Designing a nanobody against a fungal CENP-V/GFA domain

The surface this nanobody covers is a largely nonpolar patch of strands and loops, together with the C-terminal tail of the target chain. The target is a CENP-V/GFA domain-containing protein from leotiomyceta fungi, possibly just one domain of it.

Target sequence: MLGSGNHVCGNVSFVFSGEPAMTALCHCMDCQKWSGSAFSSNVAVPTAQFSVTKGLPRNPETGPELEFLAKNIVFSFVVPEGMPGITQIKTGSLQETNIPIAAEIFVTRRREYVSPVAGAIQASEML

Starting nanobody: DVQLQASGGGSVQAGGSLRLSCVASQNVSKMLALGWYRQVPGSQRERVALILNKHEFYAGSVEGRFTISRDNAKNSIYLQMNNLKPEDSAVYYCRAVYPRSYWGQGTQVTVSS

Predicted structure:
């Protein structure tokens, strides 16, 4: 098992295993507005390697049905409807603090006070 | 710059199969992401299949029917499409990211009832 995390409210906890499929900062304007910050920070993992360990009662057949579309809830993780095999975890919700960033996306929107992450691939568009 | 040449589209009856190919002008093993997307006129381009690192991901509507793969020796990306349905009809685009996004020209898939 490689990682764990929780929402700040304490009501949702989760774990994931294996290597992340991607670790990325997103500088797009939507992410800036949502986060109230210069960017969002994300770890993408296969949904099969992700489990909710504390939280909402769910239909057992669907697993974690934690679609956090509201601003305050989206900060933990998201399973995109279009790609249900991916769970995107907001890195601020993780217990682990030293996860390397592999890429930055929408870098043309990077705020001027933020330097590029050394070694990360710099992309102008979404992956 | 990376150039991508997509091929393999065509017309097929429902239940049939097609294999799309996309040849890249540069080494696909170095790409941050590889994928196939599709678009029906008047709609947004939809992500169909994605390779990130060593993992493959699929849209729910194609899970179990489509398989994305790559052949690093041939600098190629494939999409095997089985049990095709009329709603799979679209222009299919391959994509490679390194560091910017490069798109193939598209190949039409038409599935008849």

Every structure and binding outcome here is a computer prediction, with nothing measured. Residues are numbered sequentially along each chain, not by an antibody scheme. All mutations are in the nanobody, and each design is made from and compared with the template, the best design so far.

Leu50 in CDR2 only grazes the target's Met83 and Ile86. Would leucine 50 to methionine be worth keeping?

Prediction: No, binding declines. The model finds no reliable arrangement for the complex, and leucine's faint contacts do not explain why.

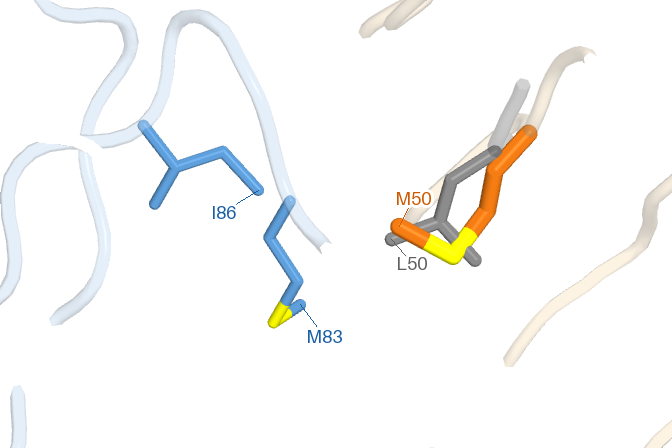
Leucine 50 to methionine near target Met83 and Ile86, with the old side chain gray, the new one orange and target residues blue. Dashes in these pictures mark polar contacts in a single prediction; only those that persist from model to model count as bonds in the text.

Phe57 in CDR2 rests against the target's Ala21, Pro46, Gly85 and Ile86, while Tyr98 in CDR3 meets target Ile121. Where does phenylalanine 57 to asparagine, with tyrosine 98 to phenylalanine, land relative to the template?

Prediction: Below it. The docking is uncertain. Losing a ring from a nonpolar patch is a plausible cause, but this design cannot separate the mutations.

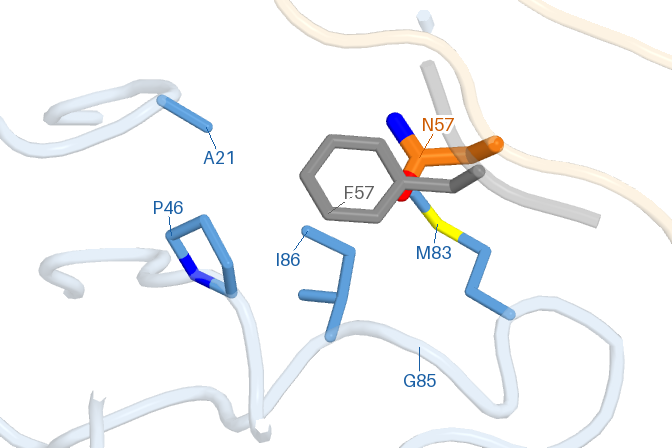
Phenylalanine 57 to asparagine, with target Ala21, Pro46, Gly85 and Ile86.

Leu52 in CDR2 lies against the target's Ala21 and Met22. Is leucine 52 to valine an improvement?

Prediction: No, it is a step backward. No dependable binding geometry emerges. Valine is also nonpolar, but may be too short to reach these partners.

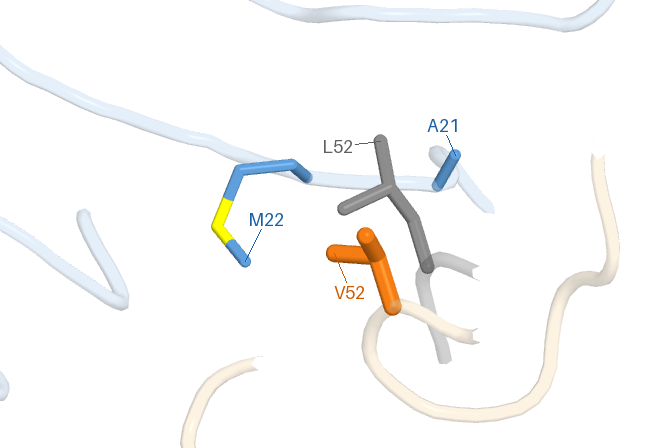
Leucine 52 to valine, with target Ala21 and Met22.

The ring of Phe57 spans the target's Ala21, Pro46, Gly85 and Ile86. Would ordering phenylalanine 57 to leucine be expected to give a better binder?

Prediction: No, a worse one. The model cannot place it confidently. Nonpolar character alone seems insufficient where a broad, flat ring fits.

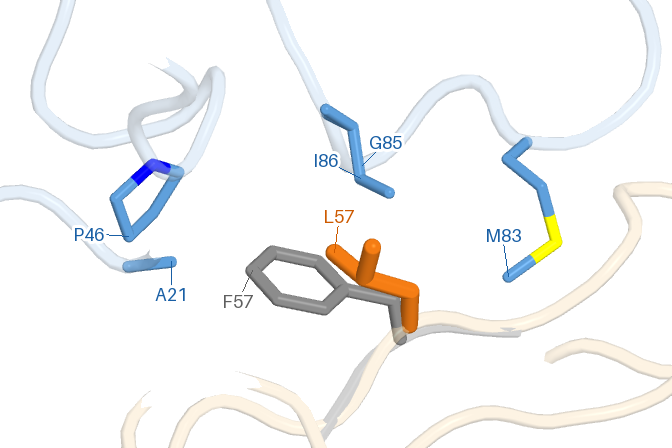
Phenylalanine 57 to leucine, overlaid on the template's pose, with target Ala21, Pro46, Gly85 and Ile86.

Phe57 covers that same patch. Is modelled binding tighter or looser after phenylalanine 57 to asparagine alone?

Prediction: Looser. The placement is again unreliable, so this mutation is harmful even with Tyr98 intact. A small polar amide probably covers the nonpolar surface poorly.

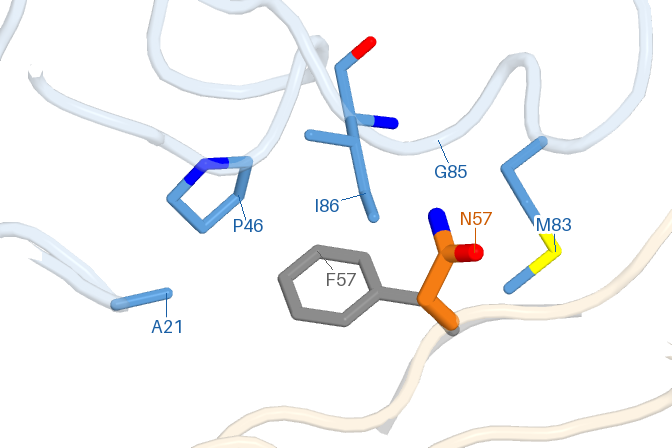
Phenylalanine 57 to asparagine, overlaid on the template's pose, with target Ala21, Pro46, Gly85 and Ile86.

Val97 in CDR3 touches Leu127, the target's last residue. In the model, does valine 97 to leucine tighten or loosen the complex?

Prediction: It tightens the complex. Leu97 keeps that contact and also reaches target Ala123, so its extra length probably fills nonpolar space beside the tail. This design becomes the template.

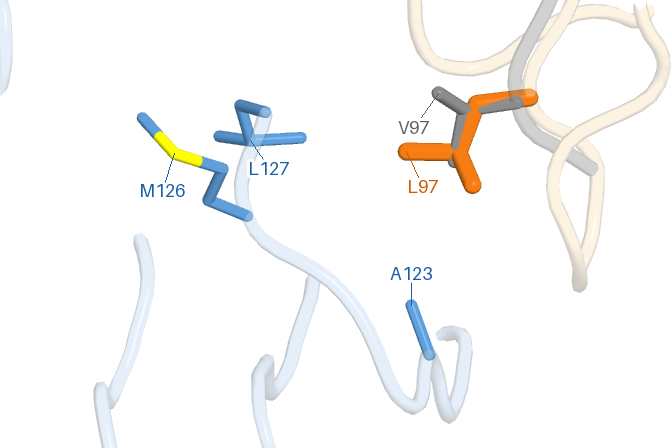
Valine 97 to leucine, with target Ala123, Met126 and Leu127.

Ala33 in CDR1 just brushes target Leu127. Would alanine 33 to serine be worth adopting?

Prediction: Yes, binding improves greatly. Ser33 itself still hardly meets Leu127, but the nanobody's Leu52 now packs against that residue, and the backbones of its Pro99 and Ser101 hydrogen-bond to target Ser124 and Glu125, respectively. The effect looks indirect, perhaps a better seating of the loops around the tail. Ser33 joins the template.

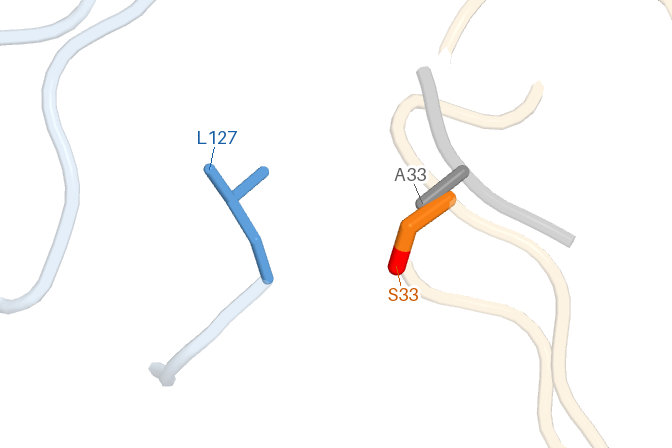
Alanine 33 to serine, with target Leu127.

Leu32 in CDR1 nestles among the target's Met22, Ala103, Ile121 and Leu127. Where does leucine 32 to histidine land against the template?

Prediction: Far below it. His32 retains only Ile121. The nanobody's Tyr98 also loses Ile121, and its Pro99 loses the backbone bond to target Ser124. A polar ring probably fits this greasy hollow badly and disturbs CDR3.

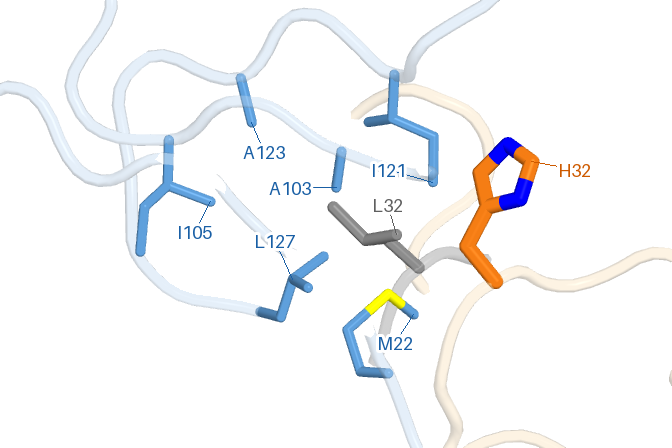
Leucine 32 to histidine, with target Met22, Ala103, Ile121 and Leu127.

Ser33 has only marginal contact with target Leu127. Is serine 33 to glutamate an improvement?

Prediction: No, it is a large step backward. Glu33 remains marginal. The nanobody's Asn53 gains contacts with target Pro20 and Ala21, but its Leu32 parts from target Met22 and its Leu52 from Leu127. A larger, charged side chain may disrupt this packing.

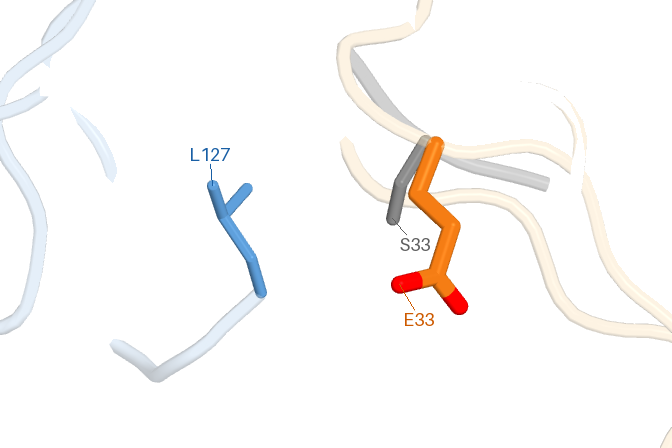
Serine 33 to glutamate, with target Leu127.

Pro99 in CDR3 shares a backbone-to-backbone hydrogen bond with target Ser124. Would ordering proline 99 to threonine be expected to give a better binder?

Prediction: Yes, a better one. Thr99 keeps that bond, adds another from its backbone to Ser124 and touches target Gln122. Proline lacks a backbone NH, so supplying one may be what helps. The template now carries Thr99.

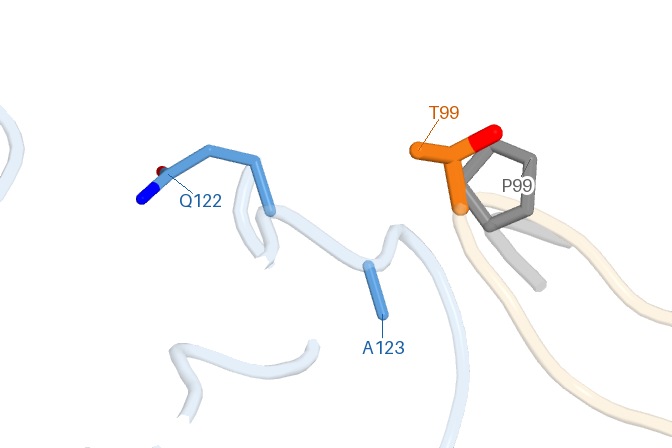
Proline 99 to threonine, with target Gln122 and Ala123.

Phe57 still covers the target's Ala21, Pro46, Gly85 and Ile86, and Tyr98 meets target Ile121. Is modelled binding tighter or looser after phenylalanine 57 to isoleucine with tyrosine 98 to phenylalanine?

Prediction: Looser. Phe98 keeps Ile121, while Ile57 holds Ile86 but trades its other partners for target Met83 and Pro84. Framework Arg47 gains a bond to the backbone of target Gly82. Losing the ring at 57 is the likelier cause, though neither mutation is tested alone.

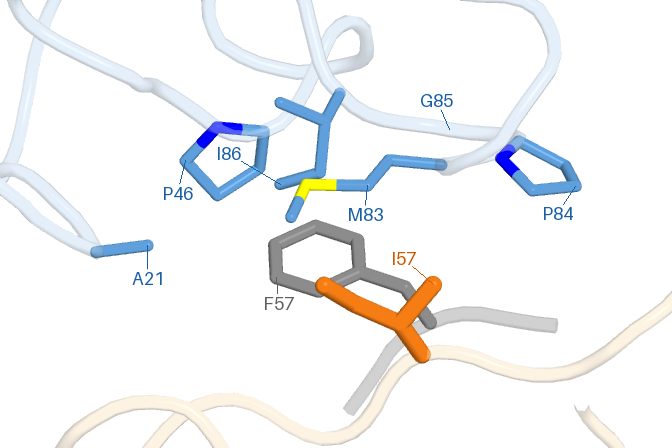
Phenylalanine 57 to isoleucine, with target Ala21, Pro46, Met83, Pro84 and Ile86.

Leu97 sits against the target's Ala123 and Leu127. In the model, does leucine 97 to histidine tighten or loosen the complex?

Prediction: It loosens the complex. His97 keeps Leu127 but exchanges Ala123 for target Glu125, and the nanobody's Leu52 loses Leu127. The site appears to prefer a nonpolar chain that reaches Ala123.

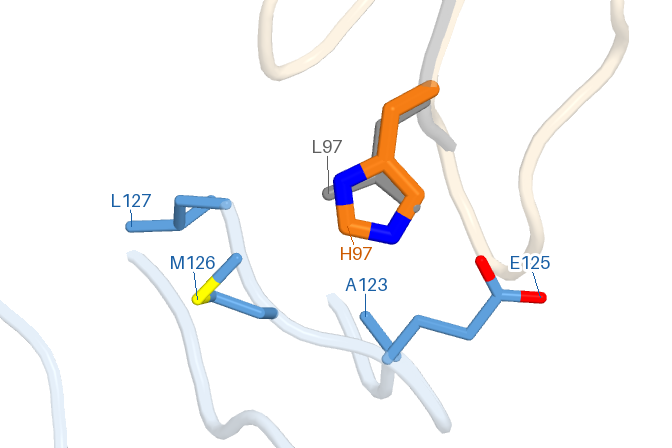
Leucine 97 to histidine, with target Ala123, Glu125 and Leu127.

Leu52 now contacts the target's Ala21, Met22 and Leu127. Would leucine 52 to tyrosine be worth keeping?

Prediction: No, binding declines sharply. Tyr52 keeps those partners, but the nanobody's His55 and Phe57 both leave target Pro46, and Phe57 takes up target Met83 as Arg47 loses it. The bulky ring probably pushes CDR2 out of position.

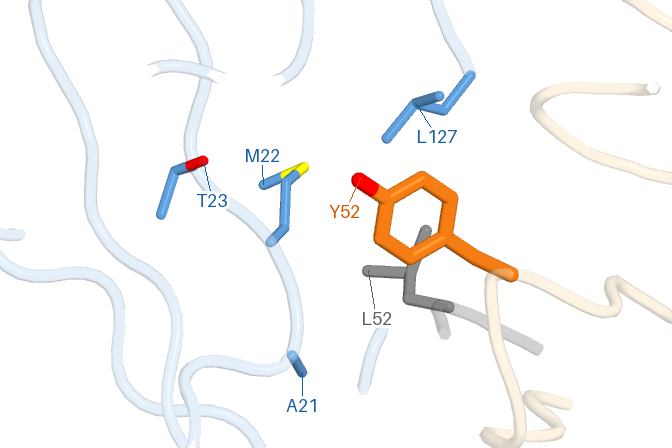
Leucine 52 to tyrosine, with target Ala21, Met22 and Leu127.

Phe57 occupies the patch around target Pro46, and Ser101 in CDR3 hydrogen-bonds to target Glu125 through both backbone and side chain. Where does phenylalanine 57 to tyrosine, with serine 101 to arginine, land relative to the template?

Prediction: Far below it. The model settles on no trustworthy complex. The added hydroxyl or the long arginine could crowd the interface, but their effects cannot be separated.

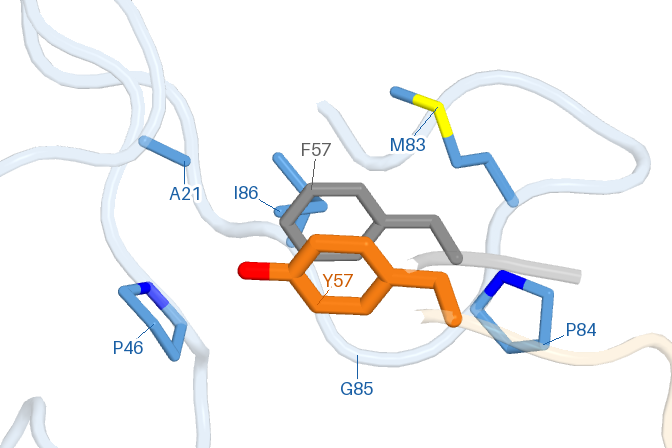
Phenylalanine 57 to tyrosine, with target Ala21, Pro46, Gly85 and Ile86.

Asn53 in CDR2 leans on target Ala21. Is asparagine 53 to glutamine an improvement?

Prediction: No, it is on par. Gln53 only skims the target's Ala21, Met22 and Ala102, suggesting that close packing here matters little. The template keeps Asn53.

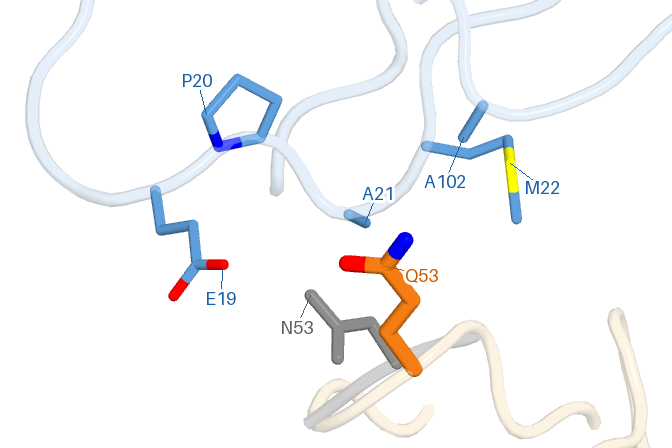
Asparagine 53 to glutamine, with target Ala21, Met22 and Ala102.

Thr99 touches target Gln122 and bonds through its backbone to target Ser124. Would ordering threonine 99 to glutamate be expected to give a better binder?

Prediction: No, an equivalent one. Glu99 loses Gln122 but preserves the bonds to Ser124, supporting the idea that the backbone matters most here. Thr99 stays.

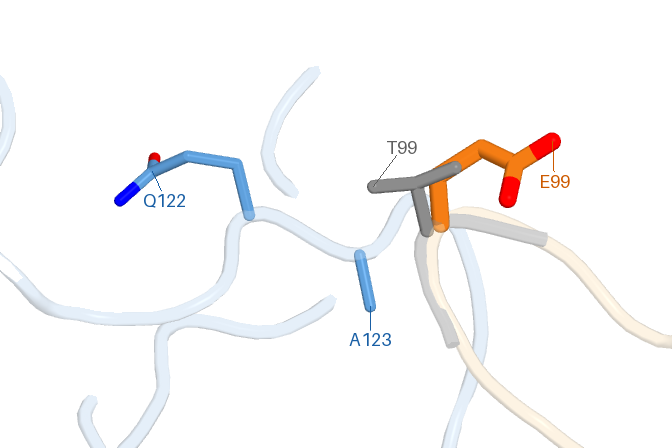
Threonine 99 to glutamate, with target Gln122 and Ala123.

His55 in CDR2 contacts the target's Ala21 and Pro46, and Ser101 bonds to target Glu125. Is modelled binding tighter or looser after histidine 55 to tyrosine with serine 101 to alanine?

Prediction: Tighter. Tyr55 keeps the old contacts, lies against target Glu19 and hydrogen-bonds to its backbone. The nanobody's Lys54 forms a salt bridge with Glu19, and its Asn53 bonds to the backbone of target Pro20. Ala101 retains only the backbone bond to Glu125. The CDR2 gains may explain the result, but neither mutation is isolated. Both enter the template.

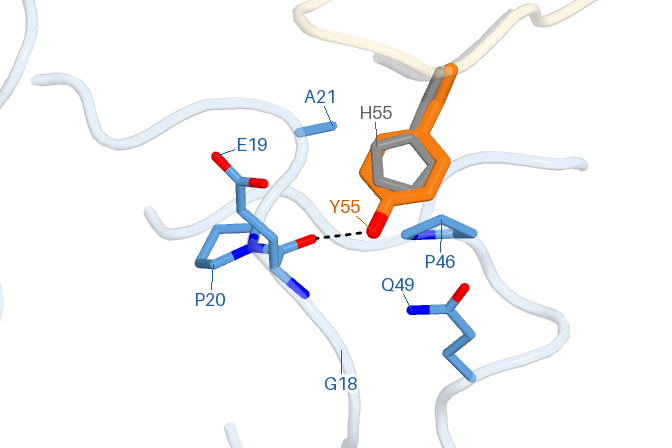
Histidine 55 to tyrosine, with target Glu19, Pro20, Ala21 and Pro46.

In this template, Leu52 meets the target's Ala21 and Met22, and the Ala101 backbone bonds to target Glu125. In the model, does leucine 52 to tyrosine with alanine 101 to tyrosine tighten or loosen the complex?

Prediction: It loosens the complex greatly, leaving the docking uncertain. Tyr52 alone was already very costly, so the part played by Tyr101 is unknown.

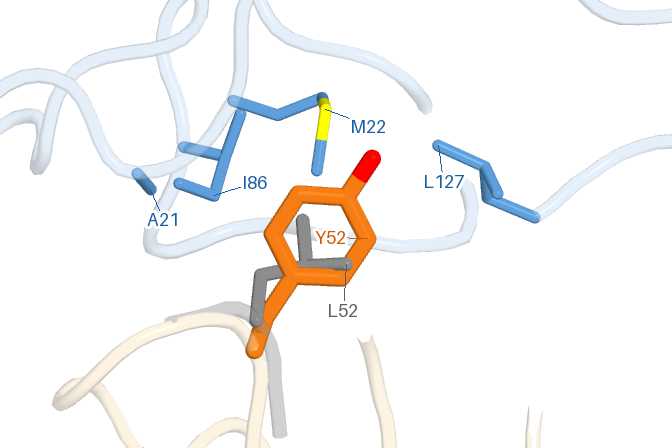
Leucine 52 to tyrosine, with target Ala21, Met22, Ile86 and Leu127.

Leu52 remains against the target's Ala21 and Met22. Would leucine 52 to glutamate be worth adopting?

Prediction: No, binding declines steeply. Glu52 touches the same residues, but the nanobody's Lys54, Leu97 and Thr99 lose their respective links to target Glu19, Ala123 and Gln122. Burying a charge on nonpolar surface probably unsettles the wider interface.

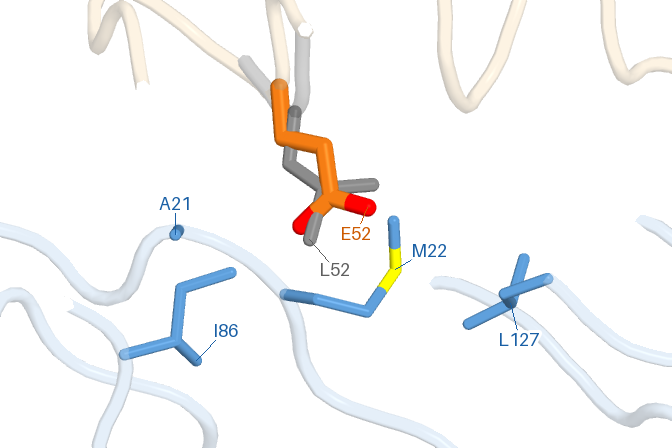
Leucine 52 to glutamate, with target Ala21, Met22, Ile86 and Leu127.

The best design overall carries alanine 33 to serine, histidine 55 to tyrosine, valine 97 to leucine, proline 99 to threonine and serine 101 to alanine. It is predicted to bind far better than the start, with a confidently modelled interface.

Final nanobody: DVQLQASGGGSVQAGGSLRLSCVASQNVSKMLSLGWYRQVPGSQRERVALILNKYEFYAGSVEGRFTISRDNAKNSIYLQMNNLKPEDSAVYYCRALYTRAYWGQGTQVTVSS

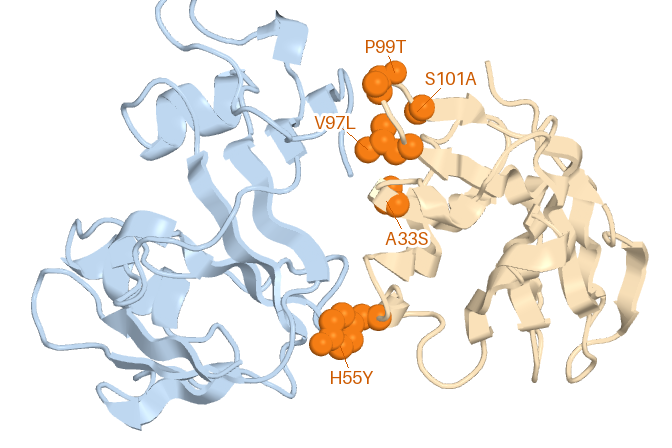
The whole final complex, with the target pale blue, the nanobody pale orange and side chains that differ from the start as orange spheres.

For this target, the predictions favor well-fitted nonpolar side chains at the center. On the nanobody, that means Leu32 among target Met22, Ala103, Ile121 and Leu127, Leu52 against target Ala21 and Met22, Phe57 across the patch around target Pro46, and Leu97 beside target Ala123 and Leu127. They also favor a small serine at 33 and a residue at 99 whose backbone can bond fully with target Ser124. Tyr55 near target Glu19 is favored in combination with Ala101. They disfavor methionine at 50, histidine at 32 or 97, glutamate at 33, smaller replacements for the ring at 57, and a shorter, bulkier or charged side chain at 52.